Editing a minibinder against a DUF3421 protein from Apolygus lucorum

The starting design is a 71-residue minibinder that lays several strands and their neighbouring loops against a DUF3421 domain-containing protein from Apolygus lucorum. Every structure and every change in binding described here is a computed prediction, not a measurement.

The target, possibly one domain of the full protein: MVTSPSTQIPNYPVLGGFDEQGRDLFVGRAFNNNNLLPCYVTSGSSCVFSDIGREGGNYTFEFLVGGVAFNNGPRYSWLRNHRGEIPPAAVCLGQTKDGDPLFVGRVAFENGLYIGKVIPNQGLYIGLKGTEMFFPDYELLVQ

The starting binder: MLELKGFKIKDITLEELLELAEKNKSTLRSVYTDDDEKYYIHVRGKNVKIFSPDNDVLYLRINGKELEIVE

Computed backbone of the complex, before any changes:
């Protein structure tokens, strides 16, 4: 499902974190330079990602949905992860222009909990404060 | 220890939570249940959010010296 962020939030978005002001951040994905990048959806109606050492954003994006369990368990969970180890249950939410998979992570940083892309065998990258920040230890979204 | 409906968090007390709230600034704490599950507590003023590893969020409000569940 593709939903424009400027006017609506879908019924069951995945709430992944919050910024330093306590505003909710949702899990999303957006295109940038032919890459499909996991990102965090802000209250400003953009999905914020990192790419090539910089923070970027896109007002055209998709929410990850299904944050409310429809059966006997949660749809998604967050597991401790290190340096891009990819377990079988990892959620593949994006891909590079070359078709390499991208996964979803989150990390606590300066009183916020931010979402970004996990590159296999590397770790988590997030877009924050105009730059790309790297974390070797974080939580990975699993299903 | 902070005890809420159905679970216990061992790394913070209600008193410590109230002290964080008095600072009236956004504060994040990583905490653990007595089963060693990692949760996040976010405090800003009287508003408290508790995030679980199962992607559930519990919204709470500080009312005097008590912590009340908001819906």
């Amino acid at each position: 499902m593709v939903t424009s962020p400027s006017t609506q939030i879908p019924n069951y978005p995945v709430l992944g974190g919050f910024d330093e002001q306590g505003r909710d951040l949702f899990v999303g994905r957006a295109f940038n330079n032919n890459n499909l990048l996991p990102c965090y959806v802000t209250s400003g109606s953009s999905c914020v990602f990192s790419d090539i050492g910089r923070e970027g954003g896109n007002y055209t994006f998709e929410f990850l949905v299904g944050g409310v369990a429809f059966n006997n368990g949660p749809r998604y969970s967050w597991l401790r992860n290190h340096r891009g180890e990819i377990p079988p249950a990892a959620v593949c939410l994006g891909q590079t222009k070359d078709g390499d998979p991208l996964f979803v992570g989150r990390v606590a940083f300066e009183n916020g909990l931010y979402i970004g892309k996990v590159i296999p065998n590397q770790g988590l990258y997030i877009g924050l404060k105009g730059t790309e920040m790297f974390f070797p230890d974080y939580e990975l979204l699993v299903q | 220890m902070l005890e809420l409906k159905g679970f216990k968090i061992k790394d913070i007390t209600l008193e410590e939570l109230l002290e964080l709230a008095e600072k009236n600034k956004s504060t994040l704490r990583s905490v653990y249940t007595d089963d060693d599950e990692k949760y996040y507590i976010h405090v800003r003023g009287k508003n408290v959010k508790i995030f679980s590893p199962d992607n559930d969020v519990l919204y709470l409000r500080i009312n005097g010296k008590e912590l009340e569940i908001v819906e």

Binder L28, H42 and F51 gather around target F18, while F51 and V57 rest on target L15. Binder Y40 lies against target L113 and hydrogen bonds to target E139. Binder S26, R44 and K49 bond to the backbone of target E20, Q21 and G22 respectively, and K49 also forms a salt bridge with target D24. Binder P53 and N55 hydrogen bond to target W78. Each trial edits the binder, starting from the best design so far, and is compared with that design.

Trial 1, K49->M + P53->R, ranks worse. The variant has no reliable placement on the target. Methionine cannot supply lysine's salt bridge to target D24, and replacing proline may loosen the loop that bonds to the target W78 backbone. Either edit could be responsible.

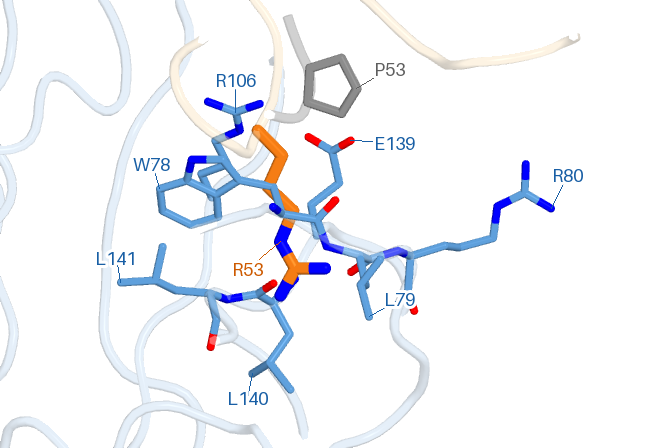
P53->R overlaid on the earlier pose near target W78, R80, R106 and E139, with the old side chain gray, the new one orange and target residues blue. Dashes in these pictures mark polar contacts in a single prediction; some don't hold up in repeat predictions, and the text doesn't count them.

Trial 2 makes S26->A + D54->F and also ranks worse, with its docking left uncertain. Alanine lacks the hydroxyl that bonds to the target E20 backbone. Binder D54 only grazes target Y76 and S77, so there may be no pocket to receive a phenylalanine.

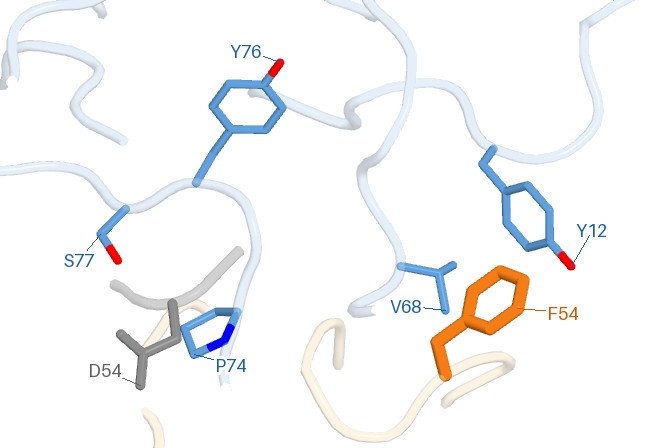
D54->F overlaid on the earlier pose, near target P74, Y76 and S77.

In trial 3, K49->R + P53->F ranks worse. No dependable complex emerges, although arginine keeps the charge that pairs with target D24. Losing proline beside target W78 is a suspect shared with trial 1, but both trials also change binder K49.

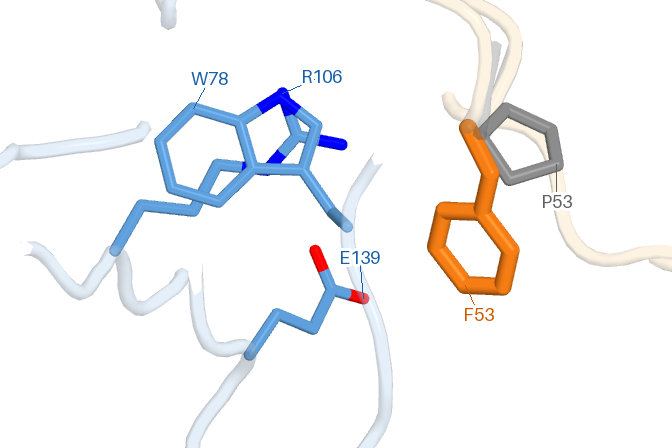
P53->F with target W78, R106 and E139.

Trial 4 tries L28->Q + V57->F, which ranks worse. Leucine sits among target F18, A108, N111 and G112, where a polar amide probably fits less well, and phenylalanine may crowd target L15. The new pose is too uncertain to check either idea.

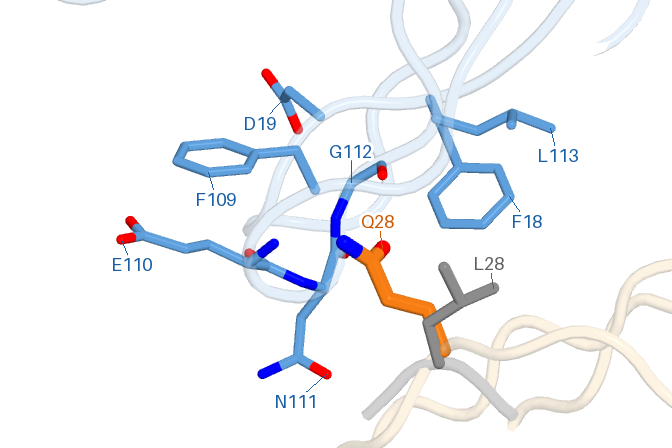
L28->Q overlaid on the earlier pose, near target F18, N111, G112 and L113.

Trial 5, H42->S + Y59->I, ranks better, and both edits carry forward. Serine still touches target F18, while isoleucine gives up tyrosine's faint contact with target L15 and D24. Binder S26 gains contact with target Q21 and a bond to the target G22 backbone, which binder K49 releases. The backbone of binder S52 now bonds to target R106. Smaller side chains may let the binder settle differently, though neither edit can take the credit alone.

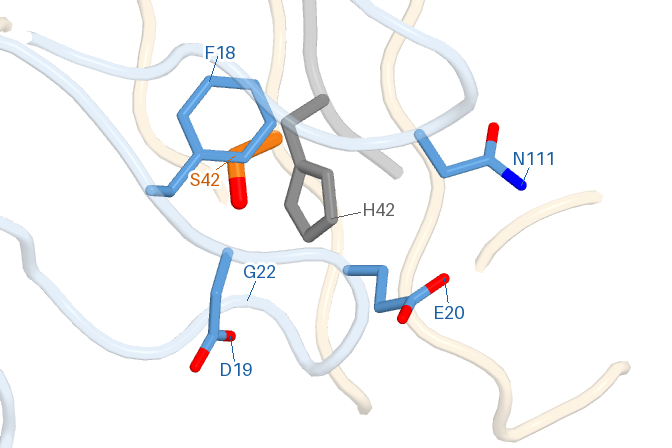
H42->S with target F18, G22 and N111.

With N55->G, trial 6 ranks better and becomes the best design so far. Asparagine lies against target Y76 and W78 and bonds to the latter, whereas glycine only skims that area. The local contacts therefore do not explain the gain. Glycine's flexible backbone may ease the fit elsewhere, since binder S26 picks up contact with target E20.

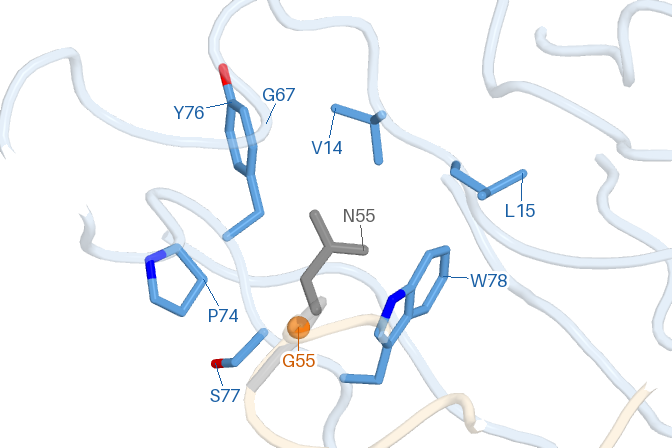
N55->G with target P74, Y76, S77 and W78.

Trial 7 is R44->K, and it ranks worse. Lysine stays against target G22 but loses arginine's bond to the target Q21 backbone and its contact with target R23. Binder S26 also slips off target E20. These losses seem to outweigh any relief from moving a positive charge away from target R23.

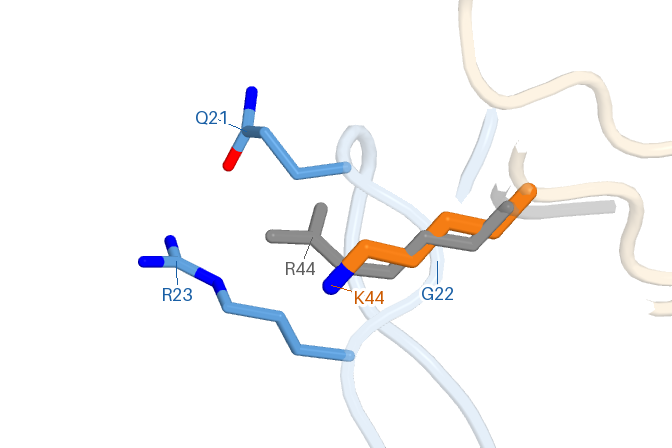
R44->K with target Q21, G22 and R23.

The pair in trial 8, R44->Y + I59->Y, ranks far worse. Binder Y44 leans on target Q21 without the backbone bond, and binder Y40 loses touch with target F18. Binder Y59 reaches target L15 and binder K49 regains its bond to target G22, but these apparently do not compensate.

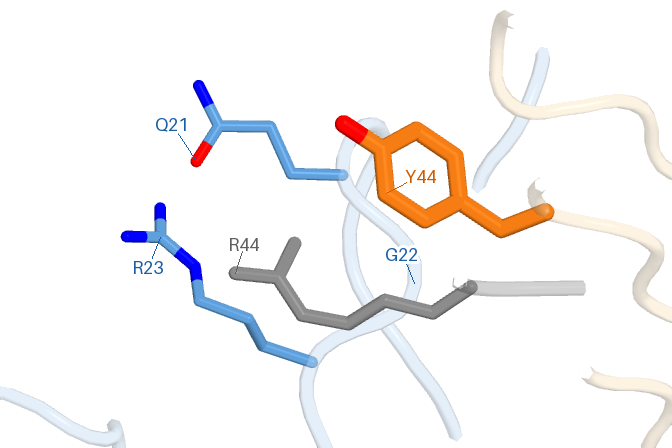
R44->Y with target Q21, G22 and R23.

Trial 9 combines D36->E + I41->L and ranks far worse. The bond from the binder's backbone at 36 to target R80 disappears, as does the contact between binder S26 and target E20. Position 41 hardly meets target F18 in either form. Both edits are chemically mild, so a shift in their shared strand is plausible, but the contacts only partly explain so large a drop.

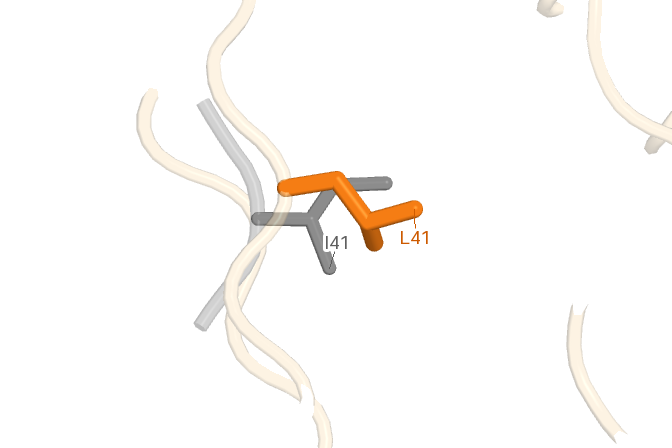
I41->L, with no target residue near enough to draw.

In trial 10, S42->R + D56->K ranks far better, and both edits are kept. Arginine retains the contact with target F18 and extends to target G22, bonding to its backbone. That suits a long side chain with a hydrogen-donating tip. Lysine turns a glancing contact with target P74 into real packing. Binder L28 also gains a backbone bond to target N111 and contact with target L113, although binder S26 leaves target E20 and binder Y40 leaves target F18. Binder R44 no longer sits close to the like charge of target R23. This trial cannot divide the credit between the edits.

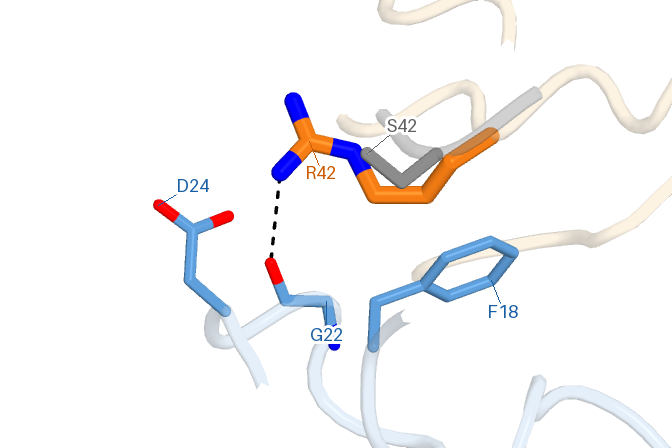
S42->R with target F18, G22 and D24.

Trial 11, the single edit Y40->V, ranks far worse and yields no trustworthy pose. Tyrosine spans target R106, A108 and L113 and hydrogen bonds to target E139. Valine is probably too short to cover that surface, and it has no hydroxyl.

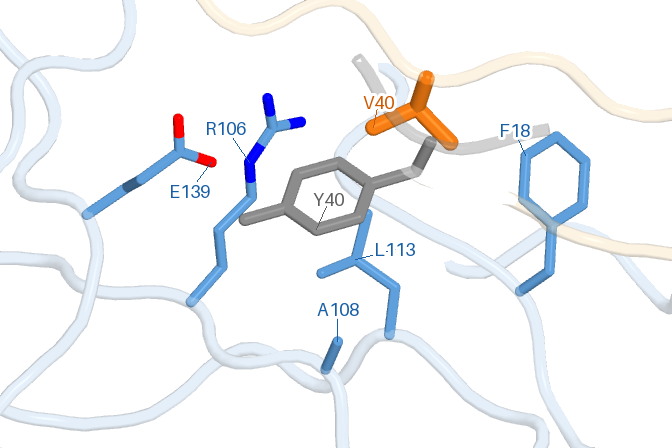
Y40->V with target R106, A108, L113 and E139.

Trial 12 repeats R44->K on the current design and ranks about the same, so arginine stays. This time lysine keeps the bond to the target Q21 backbone and gives up the contacts with target G22. Read alongside trial 7, this suggests that the Q21 bond is what matters most here, and that lysine's ability to make it depends on the surrounding residues.

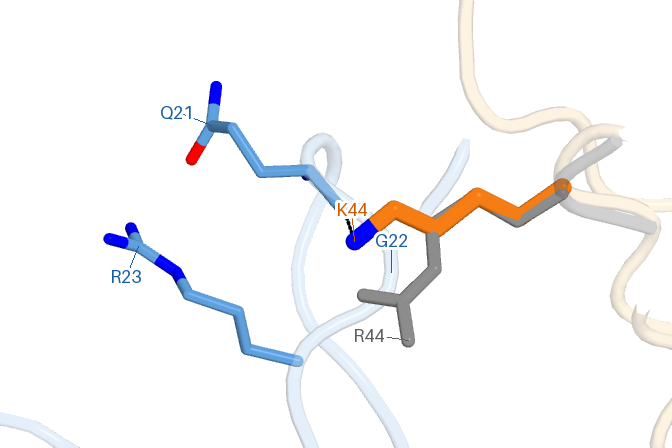
R44->K beside target Q21, G22 and R23.

Y40->K, in trial 13, ranks far worse. Lysine could in principle pair with target E139, yet the binder finds no convincing position. As with valine, the likely problem is losing the ring over target A108 and L113. Nearby target R106 may also repel the new charge.

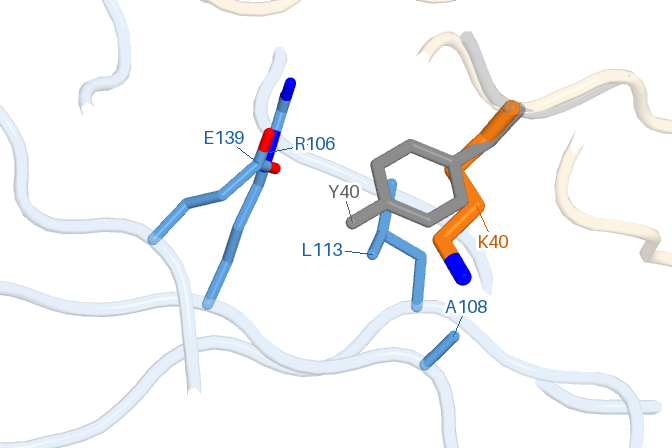
Y40->K overlaid on the earlier pose, near target R106, A108, L113 and E139.

Trial 14 brings L28->V + K38->M and ranks far worse, with no well-defined complex. Binder K38 only brushes target R80 and E139, while binder L28 fills the space between target F18, A108 and L113. The shorter valine is the likelier cause, though it is not tested alone.

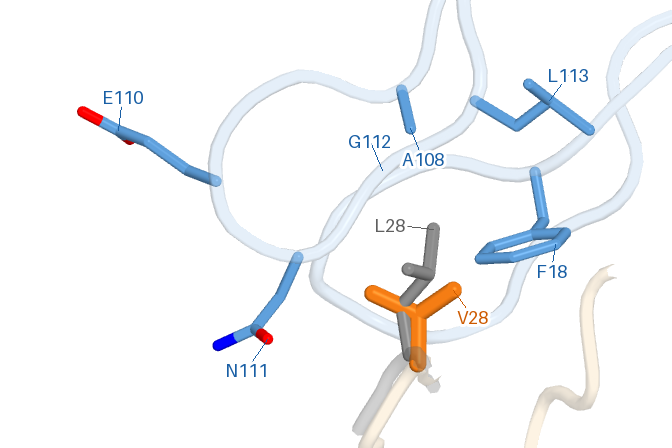
L28->V with target F18, A108, N111 and L113.

For trial 15, L28->N + Y32->F ranks far worse. Asparagine still touches target F18 and N111, but trades the backbone bond to N111 for a bond to target E20 and abandons target A108, G112 and L113. Binder S26 loses target Q21 and G22, while position 32 loses only a faint touch on target R80. A new salt bridge from binder R42 to target D24 does not rescue the design, suggesting that polar contacts are a poor substitute for leucine's packing.

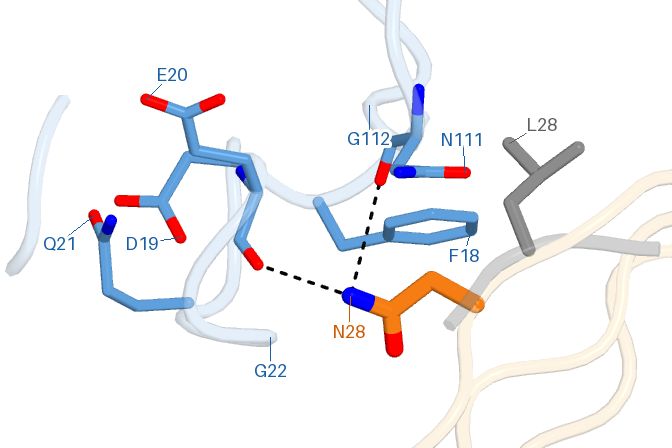
L28->N with target F18, E20, N111 and G112.

Trial 16 makes T27->P + D54->E, which ranks far worse. Both positions remain marginal to the interface, but binder L28 loses target L113. Proline lacks a backbone NH and tends to distort strands, so it may displace the neighbouring leucine. A contribution from the glutamate cannot be excluded.

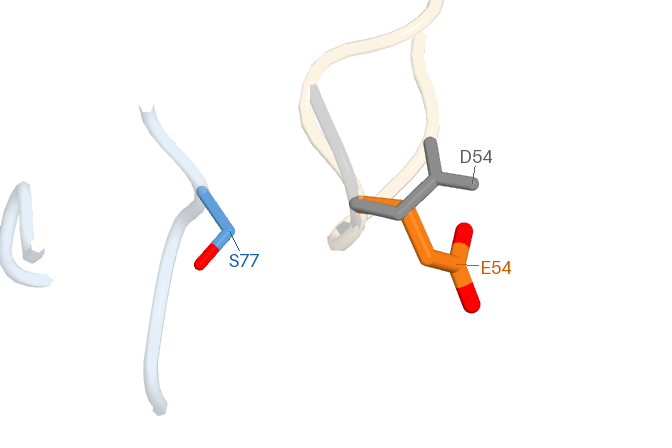
D54->E with target S77.

In trial 17, S26->D + R42->N ranks far worse. Both positions lose their bonds to the target G22 backbone, although asparagine still touches target F18 and G22. Binder L28 also loses its bond to target N111 and its contact with target L113. Asparagine probably lacks the reach, and aspartate may be repelled by target E20.

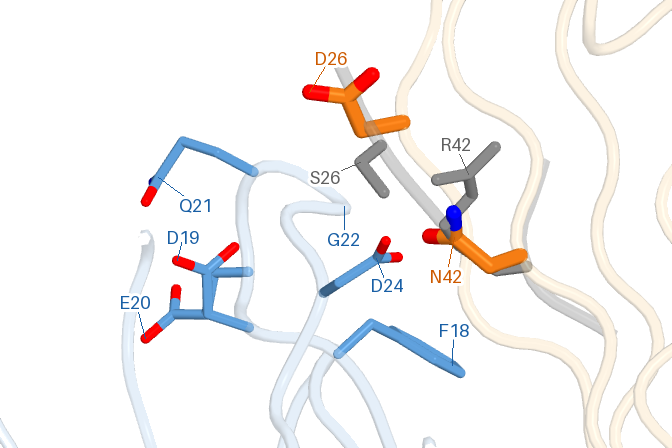
S26->D + R42->N with target F18, E20, Q21 and G22.

R42->L alone, in trial 18, ranks far worse and cannot be placed with confidence. Leucine could suit target F18, but its side chain cannot bond to target G22. This supports a role for arginine's reach and polar tip in the current design.

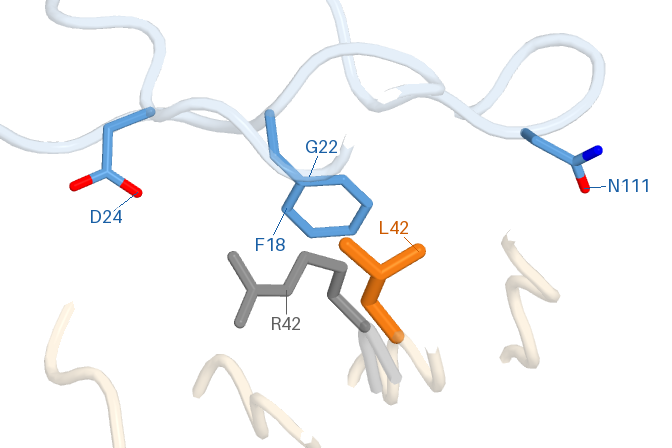
R42->L with target F18, G22, D24 and N111.

Trial 19, Y32->K + V57->T, ranks far worse, and its binding mode is unresolved. Threonine puts a hydroxyl where valine meets the hydrophobic target L15, and lysine may bring positive charge near target R80. Either could hurt.

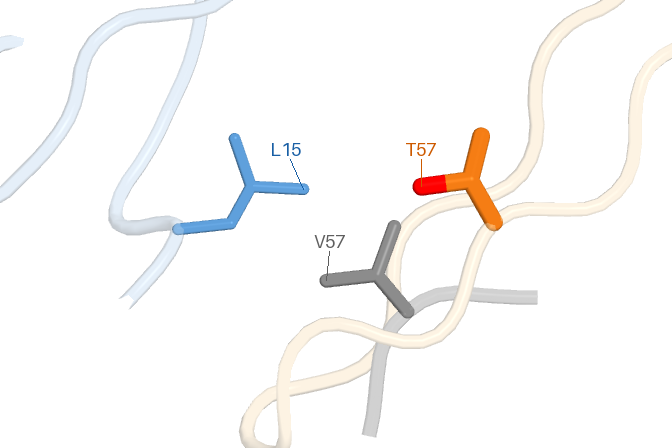
V57->T with target L15.

The best design overall comes from trial 10. It carries H42->R + N55->G + D56->K + Y59->I, ranks far better than the start and has a confidently predicted interface.

Its sequence is: MLELKGFKIKDITLEELLELAEKNKSTLRSVYTDDDEKYYIRVRGKNVKIFSPDGKVLILRINGKELEIVE

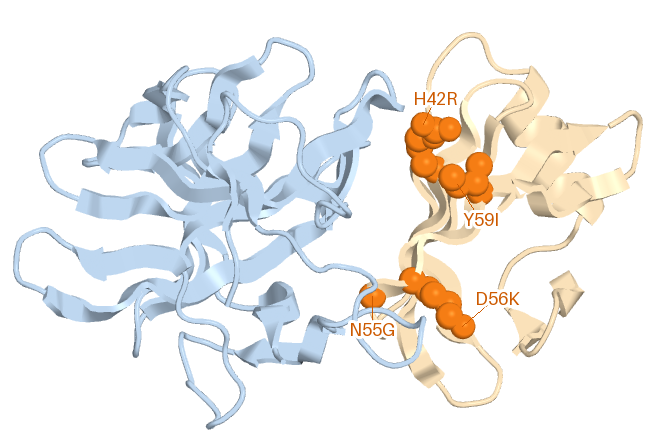
The final complex, with the target pale blue, the binder pale orange and side chains that differ from the start as orange spheres.

Against this target, the predictions favor hydrophobic cover over target L15, F18, A108 and L113. Binder L28 and Y40 supply much of it, with Y40 also bonding to target E139, and every variant that replaces either ranks worse. Binder F51 and V57 complete that cover, though F51 is never edited and V57 changes only alongside other edits.

Beside that patch, the predictions favor hydrogen bond donors that reach the backbone of target Q21 and G22: serine at binder 26, arginine at 42 and arginine at 44, where lysine is comparable in the final design. Binder K49 pairs with target D24, and the backbones of binder D36, S52 and P53 hold target R80, R106 and W78. Glycine is favored over asparagine at binder 55, while K56 and I59 have support only from paired edits. The changes to avoid are a shorter or polar side chain at 28, loss of the ring at 40, leucine at 42 and, more tentatively, proline at 27 or removal of proline at 53.